The target is an archaeal acetyltransferase.

Target sequence: MHAKTYVAKPIVAASLKGELVVVKRQLSFYGDIDPEKGLLKLNSKTISIKGKILAFPYSSGSTVGSYIIFRMKKLGTNPKAMITLKAEPIVIIGCLIARIPLFHKVNPRFFTENSTGYFVNIKTINEKTIIETVPGEPL

Starting binder: DELERRIEKVMKKIPKAGRKQHERIKKEFEKFAEEVEENSEKEYEKLIEKFLEVLEKELKKAKQ

Predicted structure:
């Protein structure tokens, strides 16, 4: 099967599509992200998250993280949307004030079944969101 | 607009807050997040304004 489908709950609702960046460990907005360039730093590699859909299972609880999210929006380097297991207060606040779409409560298998470079289609109707992923960009 | 400028002013102060201010701000973040999850998006602007008022008061206190 090529496409996979997930249910999620929107916090900042939207319908959109884009390229997926998947973080499979705790994300530190303060430690792992360069907000000036929209870059995610993973060990010895960097990945652009600007304009992409950023998925991570959970983040650190630093209140500075909300400022980092807001700063990225002001700079135009922010991800197009965020997907997580359960949105923490700093992520909720950062995405709310920055008006960045935020979805949570996806099945944890999202993070084992998907990889960076996958394509995502997100549709939200009322308080329910359907996320569809494919391994490559559809034509 | 005026709400976005107010947000920016408040958010710029958070990295400079003292340790005790951060702990109190974190608790306010937790309360606000609960309110967001309990309300529809139509209420978010009112929630943001209330939240900013609380943070402004916290950030005016002396650092610790």
């Amino acid at each position: 099967m090529h496409a996979k489908t997930y249910v999620a709950k929107p916090i900042v609702a939207a319908s959109l599509k884009g390229e997926l960046v998947v973080v499979k460990r705790q994300l530190s907005f303060y430690g792992d992200i360069d907000p000036e360039k929209g870059l995610l730093k993973l060990n010895s590699k960097t990945i652009s998250i600007k304009g992409k859909i950023l998925a991570f299972p959970y983040s650190s609880g630093s209140t500075v993280g909300s400022y980092i999210i807001f700063r990225m929006k002001k700079l135009g380097t922010n991800p197009k949307a965020m997907i997580t297991l359960k949105a923490e207060p700093i992520v909720i606040i950062g995405c709310l004030i920055a008006r960045i779409p935020l979805f949570h409560k996806v099945n944890p298998r999202f993070f084992t079944e998907n990889s960076t470079g996958y394509f995502v289609n997100i549709k939200t109707i009322n308080e329910k969101t359907i996320i569809e992923t494919v391994p490559g960009e559809p034509l | 607009d005026e709400l976005e400028r107010r947000i920016e002013k408040v958010m710029k102060k958070i990295p400079k807050a003292g340790r005790k201010q951060h702990e109190r701000i974190k608790k306010e973040f937790e309360k606000f997040a609960e309110e967001v999850e309990e309300n529809s998006e139509k209420e978010y602007e009112k929630l943001i304004e209330k939240f900013l008022e609380v943070l402004e008061k916290e950030l005016k206190k002396a650092k610790q």

All structures and effects of sequence changes described here are computed, not measured.

## Mutant 1: M11W

M11, in the binder's first helix, lies against target residues S66, Y67, F70 and I97. With tryptophan there, the binder is predicted to bind more weakly. W11 hydrogen-bonds to S66 and adds target I93, but its rigid ring may fit less comfortably than flexible methionine. The starting design remains the baseline.

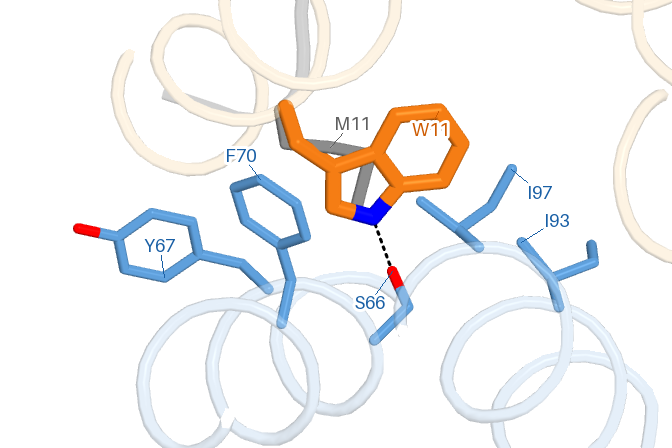
M11W beside target S66, Y67, F70, I93 and I97, with the old side chain gray, the new one orange and target residues blue. Only one of the repeated predictions is pictured each time, with dashes for its possible hydrogen bonds; the text counts only contacts that most of the models share.

## Mutant 2: Y44I

Y44, in the third helix, touches target L96 and hydrogen-bonds to the backbone of target I11. Isoleucine is predicted to be highly damaging. It keeps the L96 contact but cannot make the hydrogen bond, which probably helps anchor this helix.

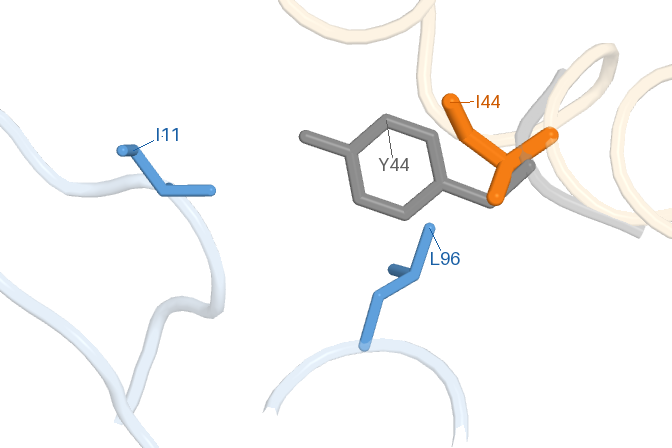
Y44I with target I11 and L96.

## Mutant 3: E8Q

The first helix's E8 rests against target F70 and forms a salt bridge with target K74. Predicted binding weakens with glutamine. Q8 still touches F70 and hydrogen-bonds to K74, but binder E4 also loses its bridge to that lysine. A neutral amide is probably a poorer partner for the positive charge.

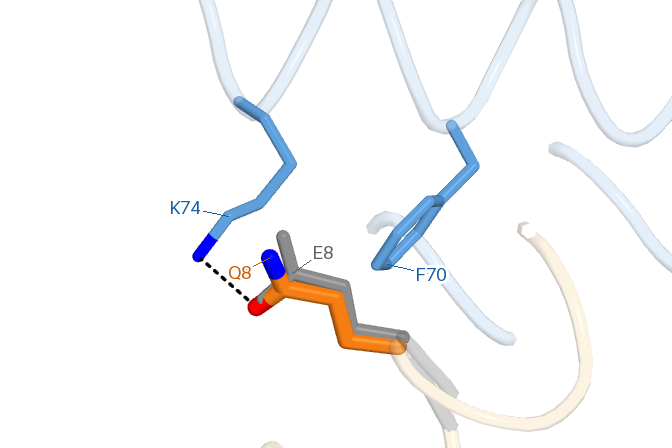
E8Q with target F70 and K74.

## Mutant 4: E8Y

Tyrosine now replaces the same glutamate beside target F70 and K74. This mutant is predicted to bind more weakly. The ring touches both residues, but that apparently does not make up for the lost charge pair.

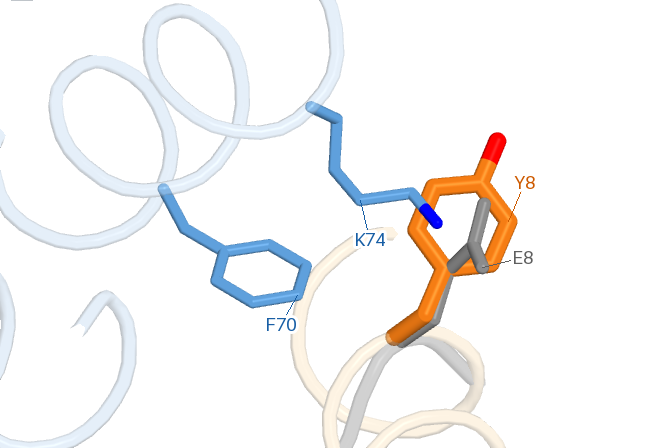
E8Y with target F70 and K74.

## Mutant 5: E37L

E37, in the second helix, bridges to target K86 and touches target I92. Leucine is predicted to be advantageous. It gives up the salt bridge but contacts both I92 and target I11, suggesting that this spot prefers a hydrophobic side chain. Although binder K26 loses contact with target T63, this mutant becomes the baseline.

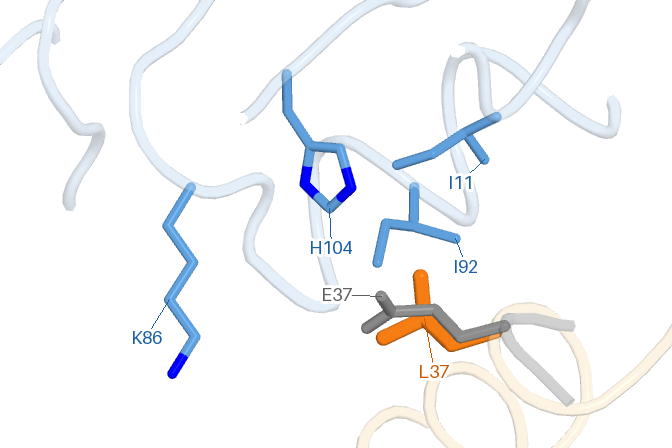
E37L with target I11, K86, I92 and H104.

## Mutant 6: M11W

In the new baseline, M11 touches target S66, Y67 and I97. Tryptophan again lowers the predicted affinity. It hydrogen-bonds to S66 and adds target F70 and I93, while binder K26 replaces I25 against target T63. The larger ring may be displacing its neighbours.

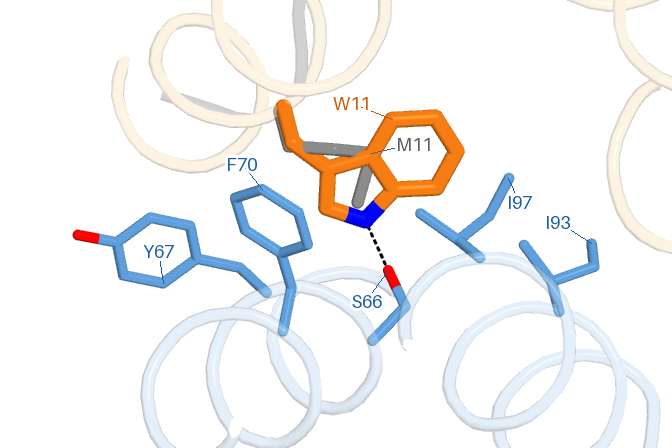
M11W with target S66, Y67, F70, I93 and I97.

## Mutant 7: E8D+F29H+Y44R

E8 meets target F70 and K74, the second helix's F29 covers target T63, S66 and I93, and Y44 meets target I11 and L96. Together the changes are predicted to be damaging. D8 and R44 preserve the old contacts, while H29 hydrogen-bonds to S66 and touches target I90 and I93. Elsewhere, binder E4, I14 and V36 lose contacts. A polar ring may suit this hydrophobic patch poorly, but no change can be blamed individually.

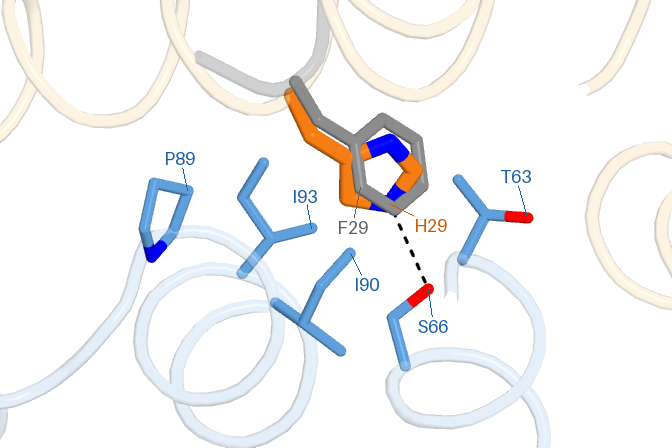
F29H with target T63, S66, P89, I90 and I93.

## Mutant 8: I14Y+E30Q+Y44H

Binder I14 touches target T63 and V64, E30 grazes target P89, and Y44 holds its hydrogen bond to target I11. The combination is predicted to bind far more weakly. The binder cannot be placed reliably, so its new contacts are unknown. Losing Y44 is a plausible contributor, given mutant 2.

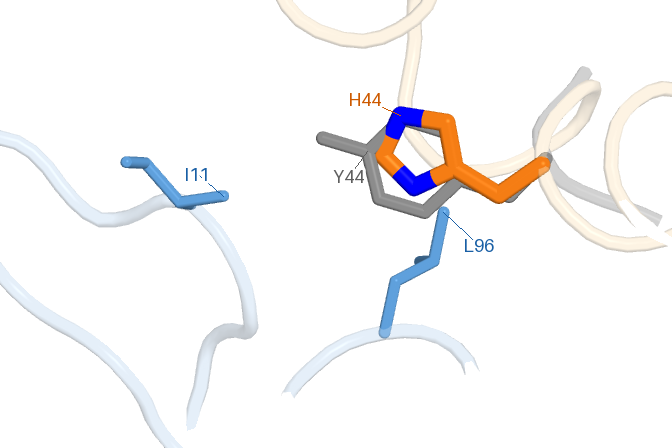
Y44H with target I11 and L96.

## Mutant 9: K26M+F51L+A62P

K26, in the second helix, only brushes target T63. F51, in the third, touches target I93, and loop residue A62 has no lasting target contact. This mutant is predicted to bind more tightly and becomes the baseline. M26 settles against T63 and target I90, L51 hardly reaches I93, and P62 stays off the interface. Binder E4 gains a salt bridge to target R99. Methionine's hydrophobic contact could explain the gain, though the changes are not tested separately.

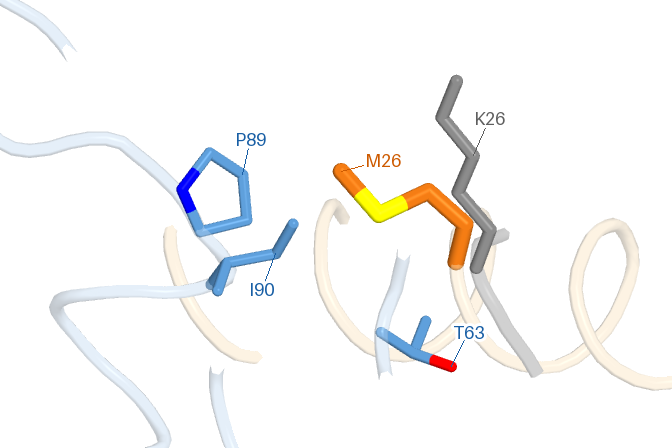
K26M with target T63, P89 and I90.

## Mutant 10: M11W+K20I+S40G

M11 sits against target S66, Y67, F70 and I97, whereas binder K20 and S40 make no persistent target contact. Predicted binding falls sharply. W11 hydrogen-bonds to S66 and trades F70 for target I93, and binder E4, F29 and V36 each lose a contact. I20 and G40 remain off the interface, so any effect of theirs is probably indirect, perhaps through the fold.

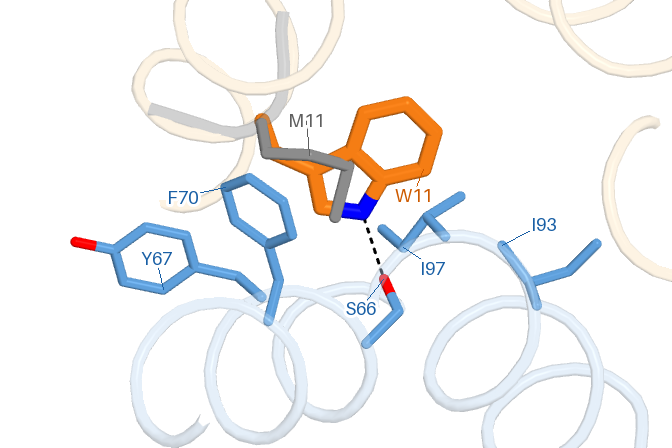
M11W with target S66, Y67, F70, I93 and I97.

## Mutant 11: M11W

Here tryptophan alone replaces M11, amid the same target residues. The result is weaker predicted binding. W11 again bonds to S66 and exchanges F70 for I93, while binder F29 shifts from target S66 to I90 and E4 loses target R99. The drop is smaller than in mutant 10, suggesting that K20I, S40G or both add to the cost there.

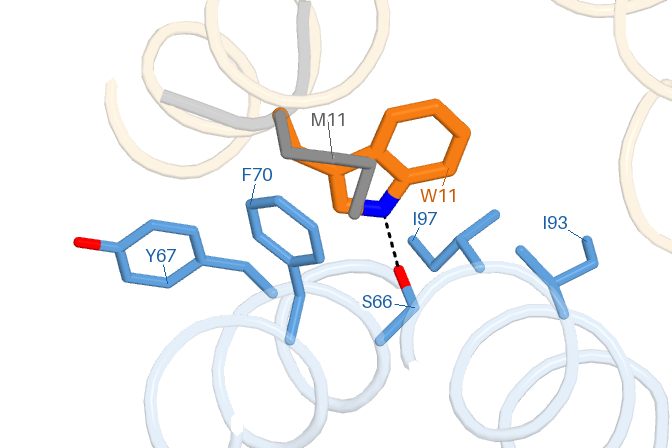
M11W with target S66, Y67, F70, I93 and I97.

## Mutant 12: E4I

E4, near the binder's N-terminus, forms a salt bridge with R99 in a target loop. Isoleucine is predicted to be severely damaging. I4 finds no steady partner, and binder M11 and F29 lose target I97 and S66, respectively. The charge pair may help seat the first helix.

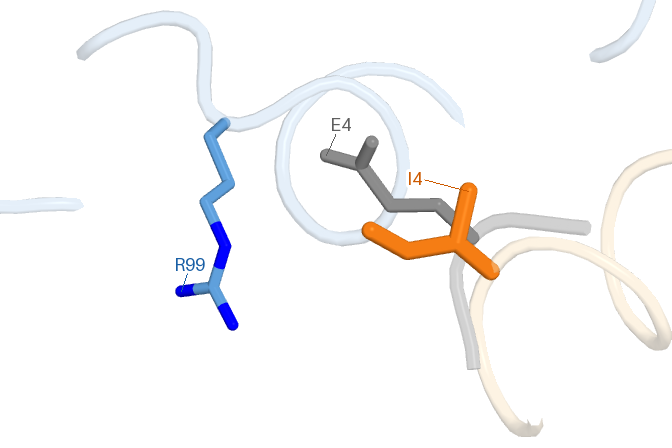
E4I with target R99.

## Mutant 13: E4Y+M26W+E41V

E4 pairs with target R99, and M26 touches target T63 and I90. E41, in the third helix, contacts target V12 and A13, hydrogen-bonding to the latter's backbone. The mutant is predicted to bind much more weakly. Y4 meets target F70 instead, W26 adds target G61, and V41 disengages. New polar links, from binder S40 to target E127 and binder E45 to R99, apparently cannot offset the combined changes.

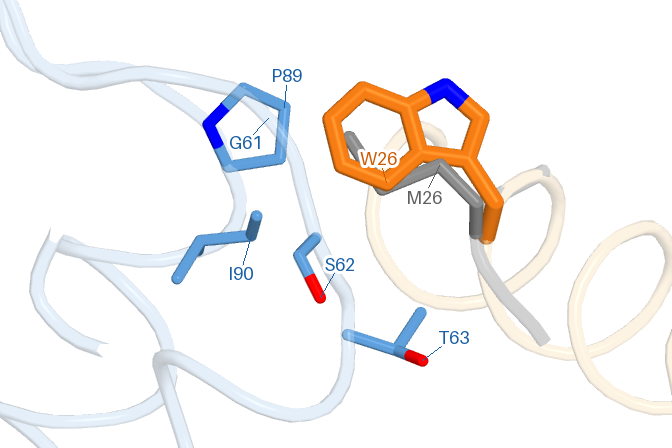
M26W with target G61, S62, T63, P89 and I90.

## Mutant 14: F32L+L37F+E41R

Binder F32 lies against target I93 and L96, L37 against target I11 and I92, and E41 against target V12 and A13. A large loss of affinity is predicted, and no dependable binding arrangement emerges. Reshaping the hydrophobic surface and reversing the charge at position 41 could each contribute.

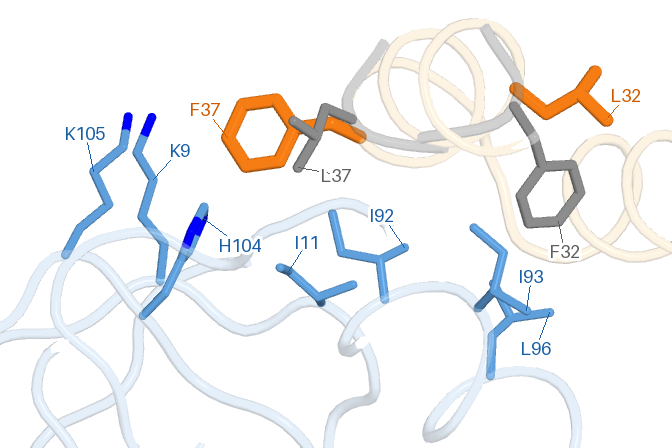
L37F and F32L, laid onto the earlier design's pose, with target K9, I11, I92, I93, L96, H104 and K105.

## Mutant 15: I48L

I48, in the third helix, touches target L96. Its isomer leucine is predicted to be highly damaging. L48 contacts target I97 instead, while binder E4, I25 and F29 lose contacts. The different branching may shift how the helices sit, so even a conservative change can matter.

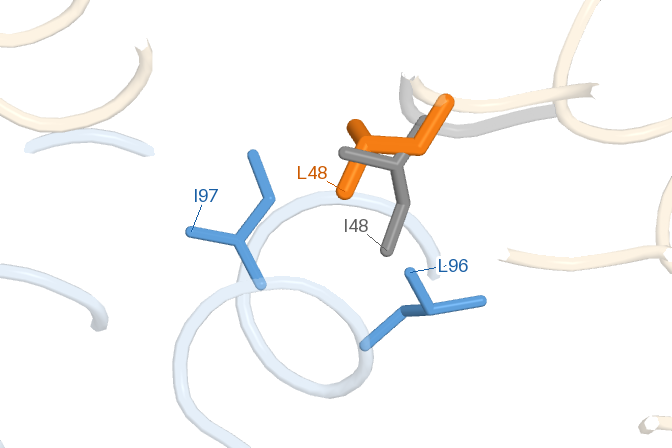
I48L with target L96 and I97.

## Mutant 16: E8R

Arginine replaces E8, the partner of target F70 and K74. Predicted binding is far weaker. R8 touches both, but puts a positive charge beside K74, and binder E4 loses target R99. Repulsion would explain why this costs more than the neutral replacements.

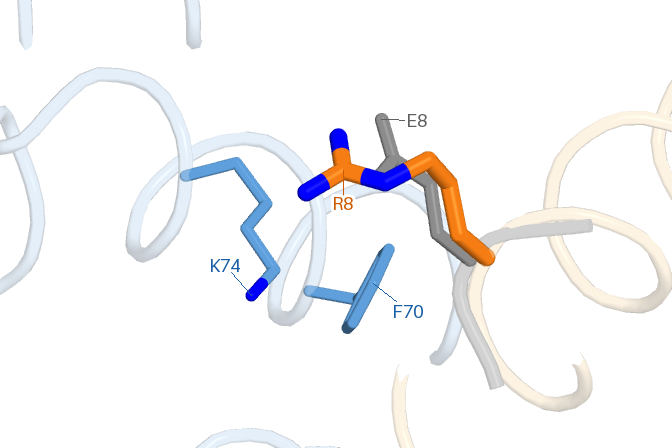
E8R with target F70 and K74.

## Mutant 17: I25Y

I25, in the second helix, rests against target T63. With tyrosine, the binder is predicted to bind much more weakly. Y25 makes only glancing contact with T63, and binder E4, M11 and F29 lose contacts, suggesting that the bulky ring disturbs the surrounding fit.

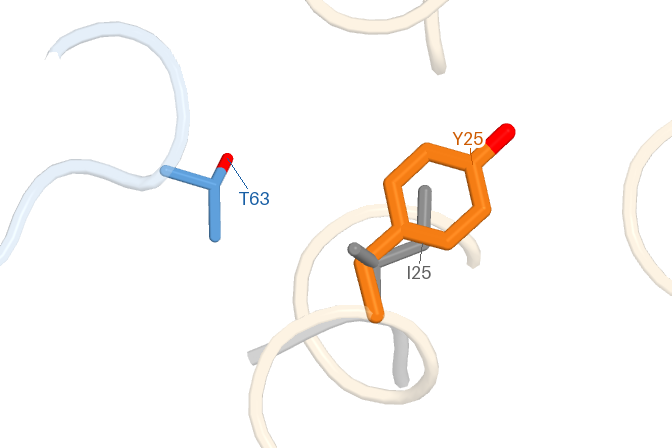
I25Y with target T63.

## What this target wants

The best design is mutant 9, which carries K26M+E37L+F51L+A62P. It is predicted to bind more tightly than the starting design, with a confidently modelled interface.

Final binder: DELERRIEKVMKKIPKAGRKQHERIMKEFEKFAEEVLENSEKEYEKLIEKLLEVLEKELKKPKQ

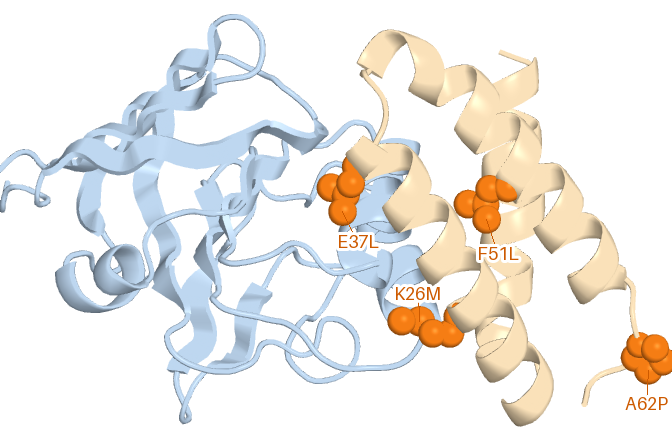
The final complex, with the target pale blue, the binder pale orange and side chains that differ from the start as orange spheres.

The predictions favor a closely fitted hydrophobic face against the target's helices. Binder I7 and M11 cover the area around target F70 and I97, while I25, M26 and F29 gather around target T63. Binder F32, A33, V36 and I48 meet the stretch from target P89 to L96. Leucine is preferred to glutamate at position 37, and methionine at 26 is supported as part of a combination.

Around this face, the predictions favor specific polar partners: glutamates at binder positions 4 and 8 for target R99 and K74, and Y44 for the backbone of target I11. E41 bonds to the backbone of target A13, though it is never changed alone.

They argue against removing these partners, placing a positive charge beside target K74, putting large rings at binder positions 11 or 25, or swapping I48 for leucine. Extra contacts are no guarantee of tighter predicted binding when the side chain making them disturbs its neighbours.